Client: Which surface of the target, CdiI from Stenotrophomonas, does this minibinder cover?

Target: MFGDDSLLFMKYVKGRSNAVYPWSLSIVDCYFIWLAFCKVSGSDRPLLSRISADGEQIEDVLIADAYDIYEIDSRAEGFEVVLRHHSSGSLCYWDIHERFVVAVGGRDFLEVVSPYPGGIEKHRYIEEMMHREAFGIDEPPEVIYAAISNPFS

Starting binder: SKSAAEVIKEMLADSEYIAETYLEVLATGDKKLKKDFIKWLKELKKQDEEFLEKNKDRKSKADLKLFDELRTLISYIEDFVADLERQ

The predicted pose of the binder on its target:
Amino acid sequence: MFGDDSLLFMKYVKGRSNAVYPWSLSIVDCYFIWLAFCKVSGSDRPLLSRISADGEQIEDVLIADAYDIYEIDSRAEGFEVVLRHHSSGSLCYWDIHERFVVAVGGRDFLEVVSPYPGGIEKHRYIEEMMHREAFGIDEPPEVIYAAISNPFS
Amino acid sequence: SKSAAEVIKEMLADSEYIAETYLEVLATGDKKLKKDFIKWLKELKKQDEEFLEKNKDRKSKADLKLFDELRTLISYIEDFVADLERQ
């Protein structure tokens, strides 16, 4: 199954409520993510970590605003990336291999990250994933989205 | 004519206003705010569509990325307006 062998996906995403974005986050997506972190963290800033293939954290940087989130793709340099607020457990995970971003957290985090037209992130995910050869032949984007957003128990 | 960097800066301000105002409308149920916001959203979409058409001959990497961002913003606006009008 897409992503089921990934130790990082299992660590950060599996079995948790989430919202899924395509890798190509828009500036608007980044602003909703930023506001969601502000809601759950107050004045604490989320920590960005680059993670090696063996799970070692390479570099930690505090994120100051939505534009810093927008720049994450250019800063990843081939690493997996996690943006997280430790005490709330809220996070965003950039999967470099499968090319998605997933936000994980409780209801108060996710209702801001994935607001009332939460179909926008799903719609954009499906469009980007429609022709992804990395997931195998003939897997419909809706099935892939369901596998990521509703992890196996 | 505006550079890609200048338009991205404007998009940051617009995105902030959209996110905060959308959440405020949901939280308060303020009918006047909602009606004014829908009108503003429709005008912003129109301005962005006109910018894309007027500048369609620009081919730099920065311009092409900007155009993708503007199309994404237009799509957000369409979904927000549809949702707000359904309420």

Consultant: It covers a mostly helical patch of aliphatic and aromatic side chains, with some loop and charged residues, using its first and third helices. The structures and outcomes here are computed rather than measured, so real binding may differ.

Client: What does M11V do in the binder's first helix?

Consultant: Predicted affinity rises, and Val11 is carried forward. The long methionine and the compact valine both only graze target Ile27. Binder Ala19 gains a contact with target Tyr31, so the benefit may be indirect.

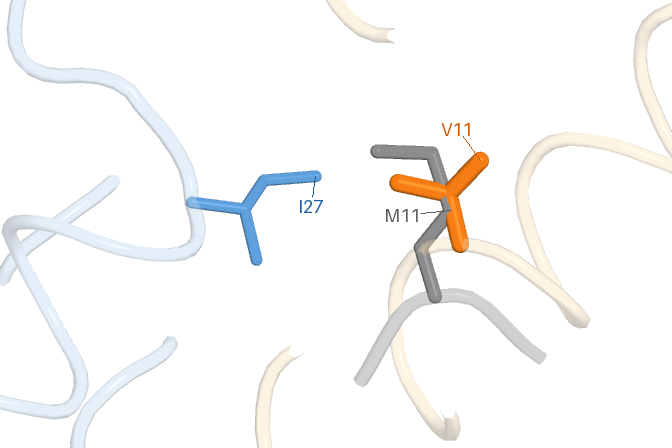
M11V beside target Ile27, with the old side chain gray, the new one orange and target residues blue. These views use one predicted model apiece and draw its polar contacts as dashes; a bond that most other predictions lack is treated as absent in the text.

Client: And F80V, in the third helix?

Consultant: That variant is far inferior by the score. Binder Phe80 rests against target Phe32, whereas with valine the binder cannot be placed reliably. A short, branched side chain probably cannot replace the contact between the rings.

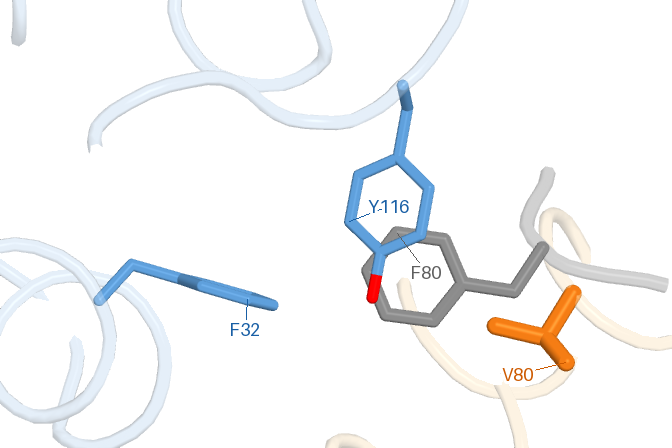
F80V with target Phe32 and Tyr116.

Client: How does Y22W fare in the first helix?

Consultant: It ties with the best design so far in silico, so tyrosine stays. Binder Tyr22 lies against target Phe32 and Pro115. The larger tryptophan keeps both and adds target Tyr116, to no evident benefit.

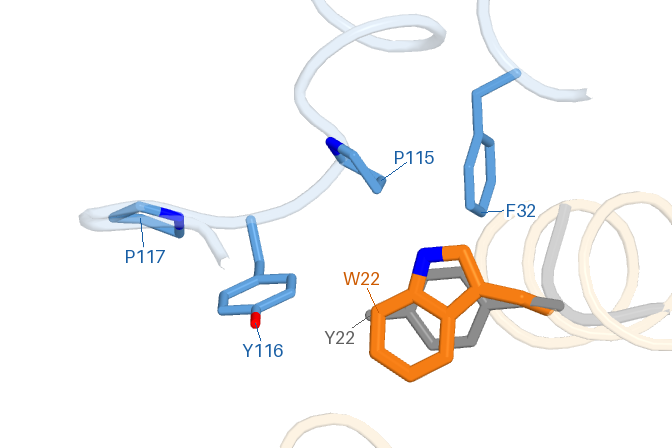
Y22W among target Phe32, Pro115, Tyr116 and Pro117.

Client: What about S15V, on the same helix?

Consultant: Predicted affinity falls. Valine meets target Ile27, Val28 and Tyr31 just as serine does, but binder Ala19 loses target Tyr31, and binder Tyr22 loses target Phe32. The branched side chain may prop the helix away from the surface.

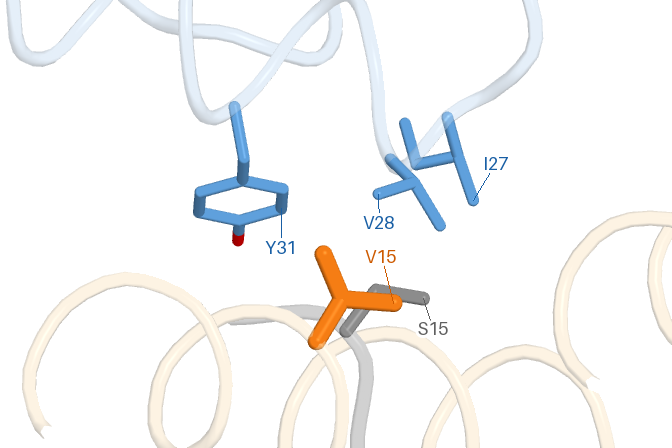
S15V with target Ile27, Val28 and Tyr31.

Client: What happens with Y76E in the third helix?

Consultant: It outperforms the best design so far in silico and is kept. Binder Tyr76 contacts target Val28, Asp29, Ile120 and Arg124, with a hydrogen bond to that aspartate. Glutamate still touches target Val28, hydrogen-bonds to target Ser26 and forms a salt bridge with target Arg124. These polar pairings seem to outweigh the cost of a negative charge near target Asp29.

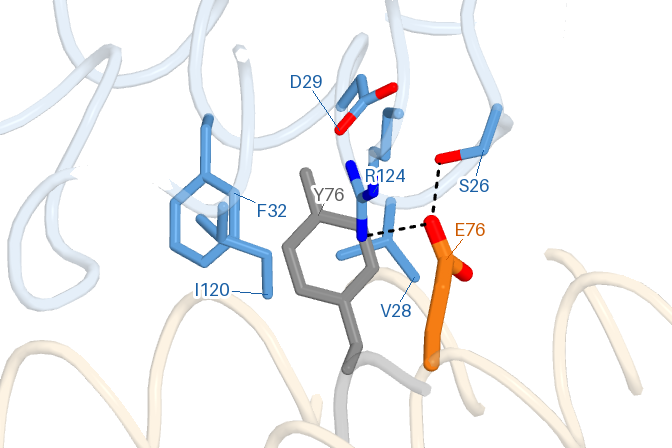
Y76E amid target Ser26, Val28, Asp29, Phe32, Ile120 and Arg124.

Client: Building on M11V/Y76E, what does D79V do, a turn further along?

Consultant: Predicted affinity hardly moves, and aspartate stays. Binder Asp79 only brushes target Ile120, and valine makes no lasting contact, which suggests a peripheral position.

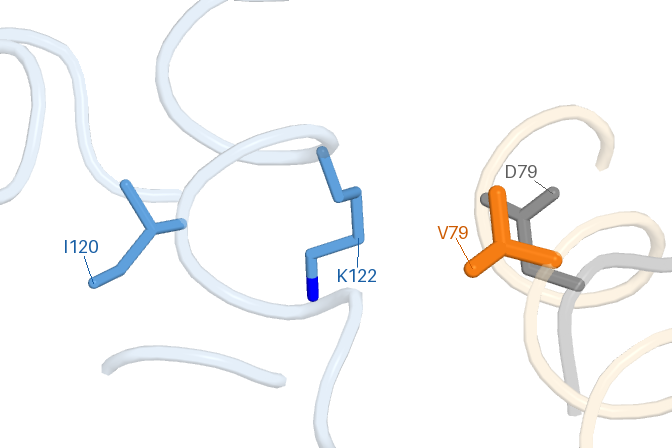
D79V near target Ile120 and Lys122.

Client: And A19V, in the middle of the first helix?

Consultant: It is inferior by the score. Binder Ala19 nestles against target Tyr31 and Phe32. Valine also reaches target Val28, but binder Leu23 loses target Leu35. Extra bulk here probably disturbs the packing next door.

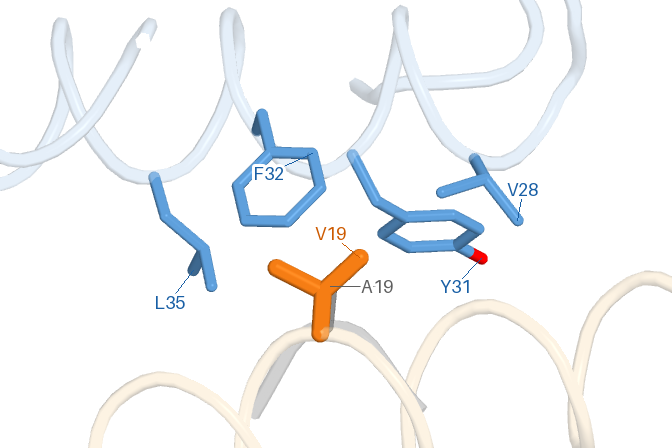
A19V with target Val28, Tyr31, Phe32 and Leu35.

Client: How about D83L, toward the end of the third helix?

Consultant: The two designs are level by the score, so leucine is not adopted. Binder Asp83 touches target Pro117, and leucine adds target Ile120. Binder Ile18 gains target Val28 while binder Leu23 loses target Leu35, so the changes may cancel.

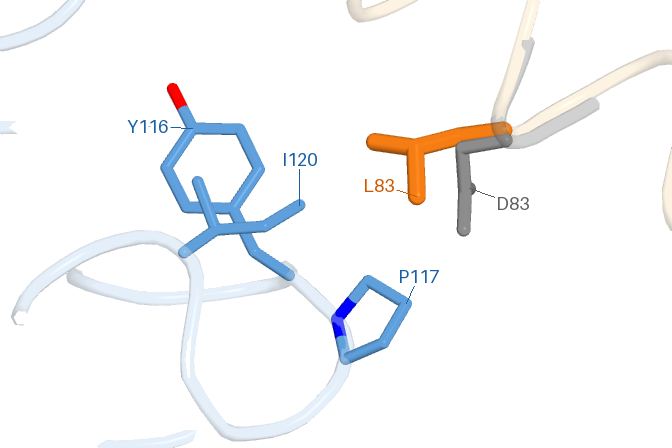
D83L beside target Tyr116, Pro117 and Ile120.

Client: What does the substitution A19F do?

Consultant: Predicted affinity falls steeply. Alanine's methyl group fits against target Tyr31 and Phe32, but phenylalanine leaves no dependable bound arrangement. Together with the valine result, this suggests room for only a small side chain, even among aromatic neighbours.

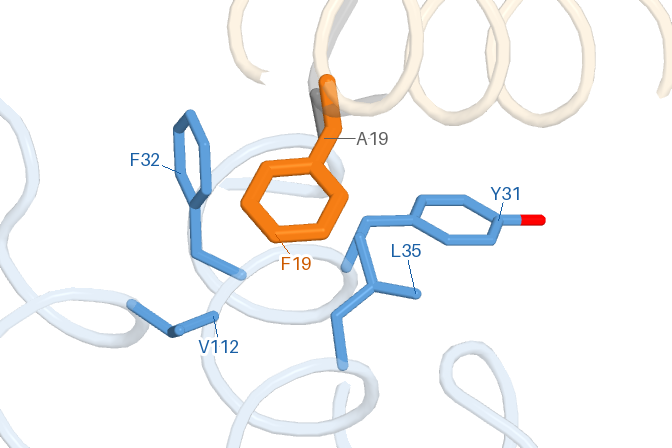
A19F overlaid on the earlier design's pose, with target Tyr31, Phe32, Leu35 and Val112.

Client: How does S15V fare now that the binder has Glu76?

Consultant: It again underperforms in silico. Valine retains serine's contacts with target Ile27, Val28 and Tyr31, and binder Ala19 again parts from that tyrosine. The same loss in both backgrounds points to a local problem of fit.

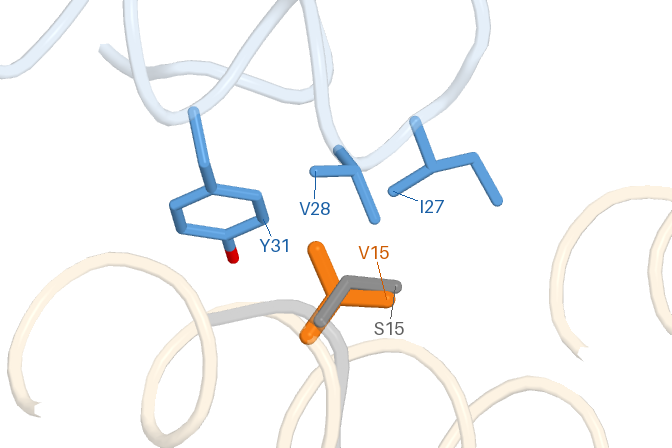
S15V against target Ile27, Val28 and Tyr31.

Client: And L26M, late in the first helix?

Consultant: Predicted affinity is about unchanged, and leucine remains. Binder Leu26 sits against target Pro115, while the more flexible methionine only skims target Pro115 and Pro117. Binder Glu69 also loses its packing against target Tyr70, apparently at little cost.

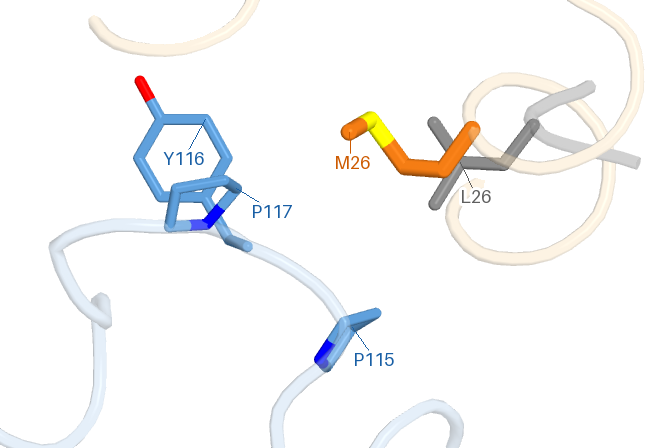
L26M with target Pro115, Tyr116 and Pro117.

Client: What about L12F, earlier in that helix?

Consultant: It is superior by the score and becomes the best design so far. Binder Leu12 contacts target Ile27 and Tyr67. Phenylalanine keeps both and reaches target Tyr31 and Tyr70, while its backbone hydrogen-bonds to target Tyr31. Binder Glu69 also gains target Ile27. The broad ring plausibly fills this tyrosine-lined patch more fully.

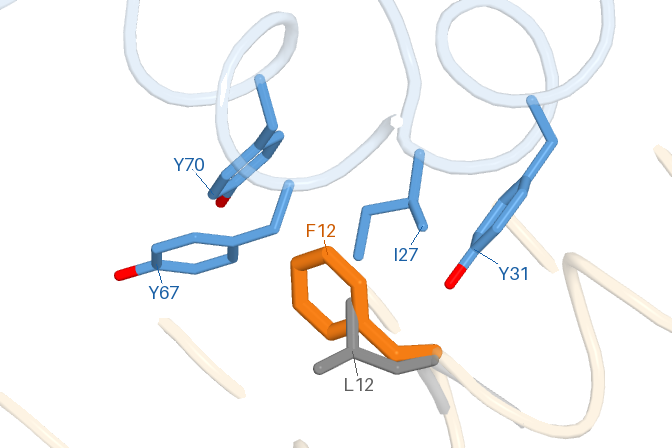
L12F among target Ile27, Tyr31, Tyr67 and Tyr70.

Client: Starting from M11V/L12F/Y76E, what does Y22Q do?

Consultant: It underperforms badly in silico. Binder Tyr22 lies against target Phe32, Pro115 and Tyr116, and with glutamine the binder's placement becomes uncertain. A flexible polar amide is probably a poor substitute for a flat face against those rings.

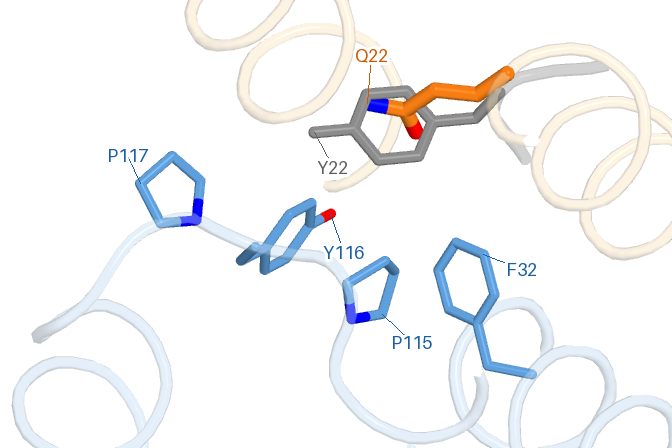
Y22Q overlaid on the earlier design's pose, with target Phe32, Pro115, Tyr116 and Pro117.

Client: How does F80L compare?

Consultant: Predicted affinity falls sharply. Binder Phe80 now touches target Val28, Phe32 and Tyr116, whereas leucine holds no consistent contact. The binder shifts, and its Leu23 loses target Leu35. Since valine also fares poorly, the ring's size and shape seem to matter beyond its being nonpolar.

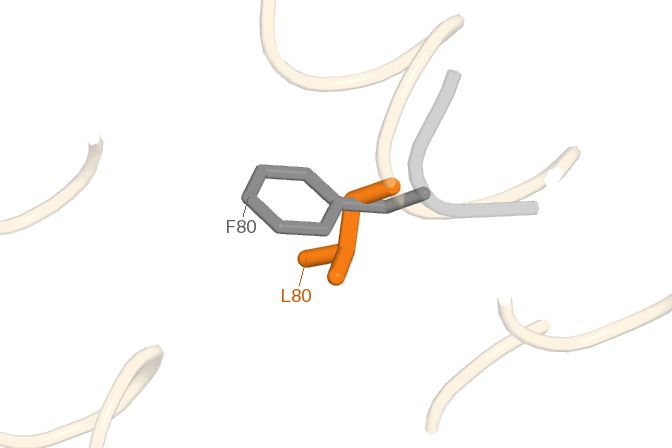
F80L with the old binder overlaid on the new pose and no target residue near enough to draw.

Client: And K65M, in the third helix?

Consultant: That variant is far inferior by the score. Binder Lys65 has only a glancing contact with target Tyr70, yet methionine yields no trustworthy model of the complex. The substitution removes a positive charge, but the contacts do not explain so large an effect.

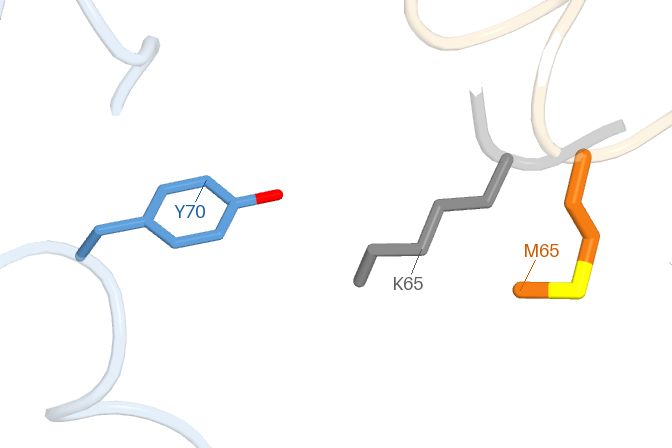
K65M overlaid on the earlier design's pose, with target Tyr70.

Client: What happens with Y22L?

Consultant: Predicted affinity falls a long way. Tyrosine's fit against target Phe32, Pro115 and Tyr116 gives way to a poorly defined complex. With tryptophan tolerated but neither glutamine nor leucine, this binder position appears to need an aromatic ring.

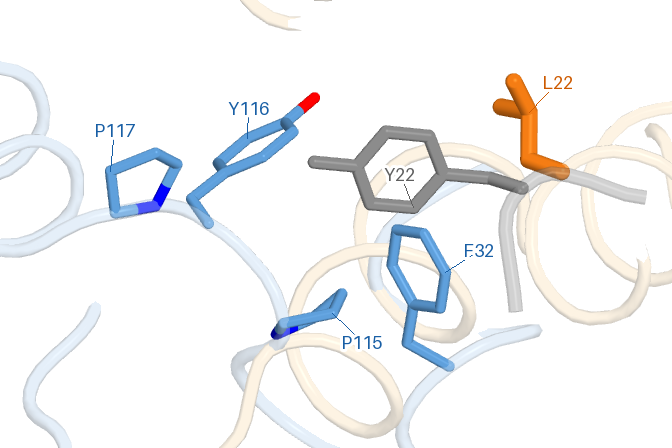
Y22L overlaid on the earlier design's pose, with target Phe32, Pro115, Tyr116 and Pro117.

Client: What about S15Y?

Consultant: It underperforms by a wide margin in silico. Tyrosine still meets target Ile27, Val28 and Tyr31, but target Tyr31 loses both its hydrogen bond to the backbone of binder Phe12 and its contact with binder Ala19. Binder Glu69 also loses target Ile27. The large ring probably wedges the surfaces apart.

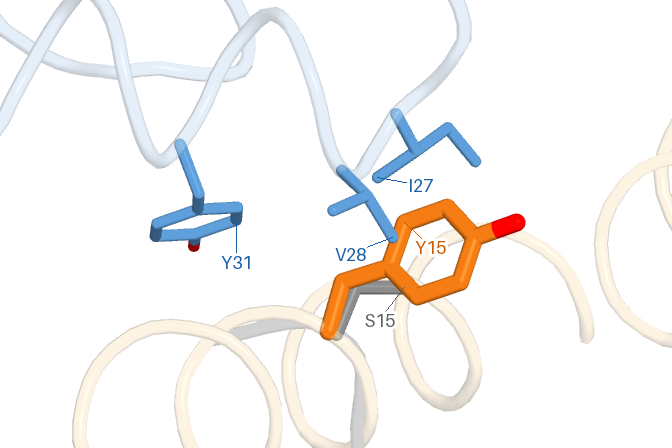
S15Y with target Ile27, Val28 and Tyr31.

Client: And S15A?

Consultant: By the score it is on a par with the best design so far, so serine stays. Both side chains touch target Ile27, Val28 and Tyr31, which suggests that small size matters more here than the hydroxyl.

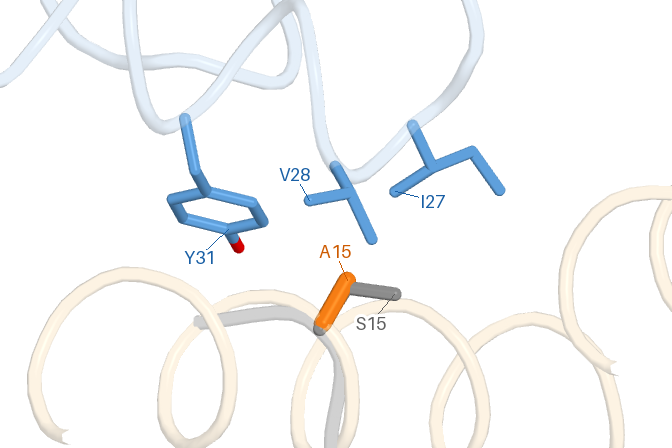
S15A beside target Ile27, Val28 and Tyr31.

Client: How does S15M fare?

Consultant: It is greatly inferior by the score. Methionine keeps target Val28 and Tyr31 but drops target Ile27. Binder Phe12 stops packing against target Tyr31, and binder Tyr22 loses target Phe32 and Tyr116. Even a flexible side chain seems too big at this length.

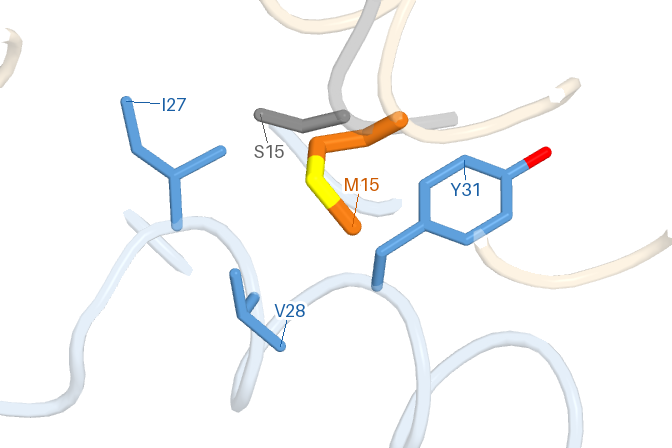
S15M against target Ile27, Val28 and Tyr31.

Client: Which design is best overall?

Consultant: The one carrying M11V/L12F/Y76E. It far outperforms the start in silico, and its interface is predicted with confidence.

Its sequence: SKSAAEVIKEVFADSEYIAETYLEVLATGDKKLKKDFIKWLKELKKQDEEFLEKNKDRKSKADLKLFDELRTLISEIEDFVADLERQ

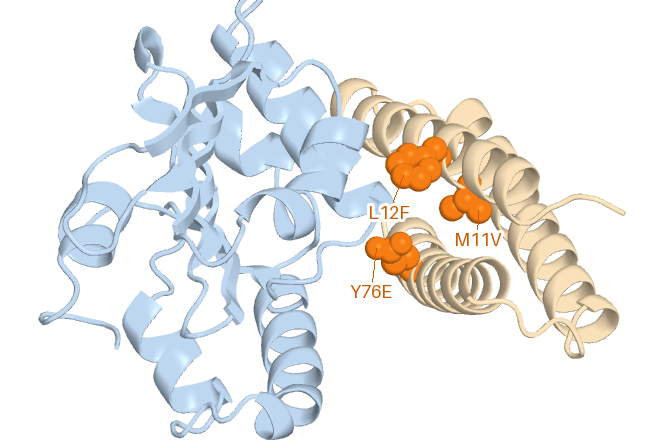
The whole final complex, with the target pale blue, the binder pale orange and side chains that differ from the start as orange spheres.

Client: So what does this target want from a binder?

Consultant: The predictions favor aromatic side chains at three binder positions: phenylalanine at 12 against target Ile27 and the nearby tyrosines, tyrosine or tryptophan at 22 against target Phe32, Pro115 and Tyr116, and phenylalanine at 80 against target Val28, Phe32 and Tyr116. Where the first helix passes over target Tyr31, they favor small residues, serine or alanine at binder position 15 and alanine at 19. Glutamate is preferred to tyrosine at binder position 76, facing target Ser26 and Arg124. The binder's Val11 and Lys65 are each favored over methionine, though neither makes much direct contact.

The substitutions at binder positions 26, 79 and 83 make little computed difference. The changes to avoid are adding bulk at binder positions 15 or 19 and removing the rings at 22 or 80, all of which lower predicted affinity.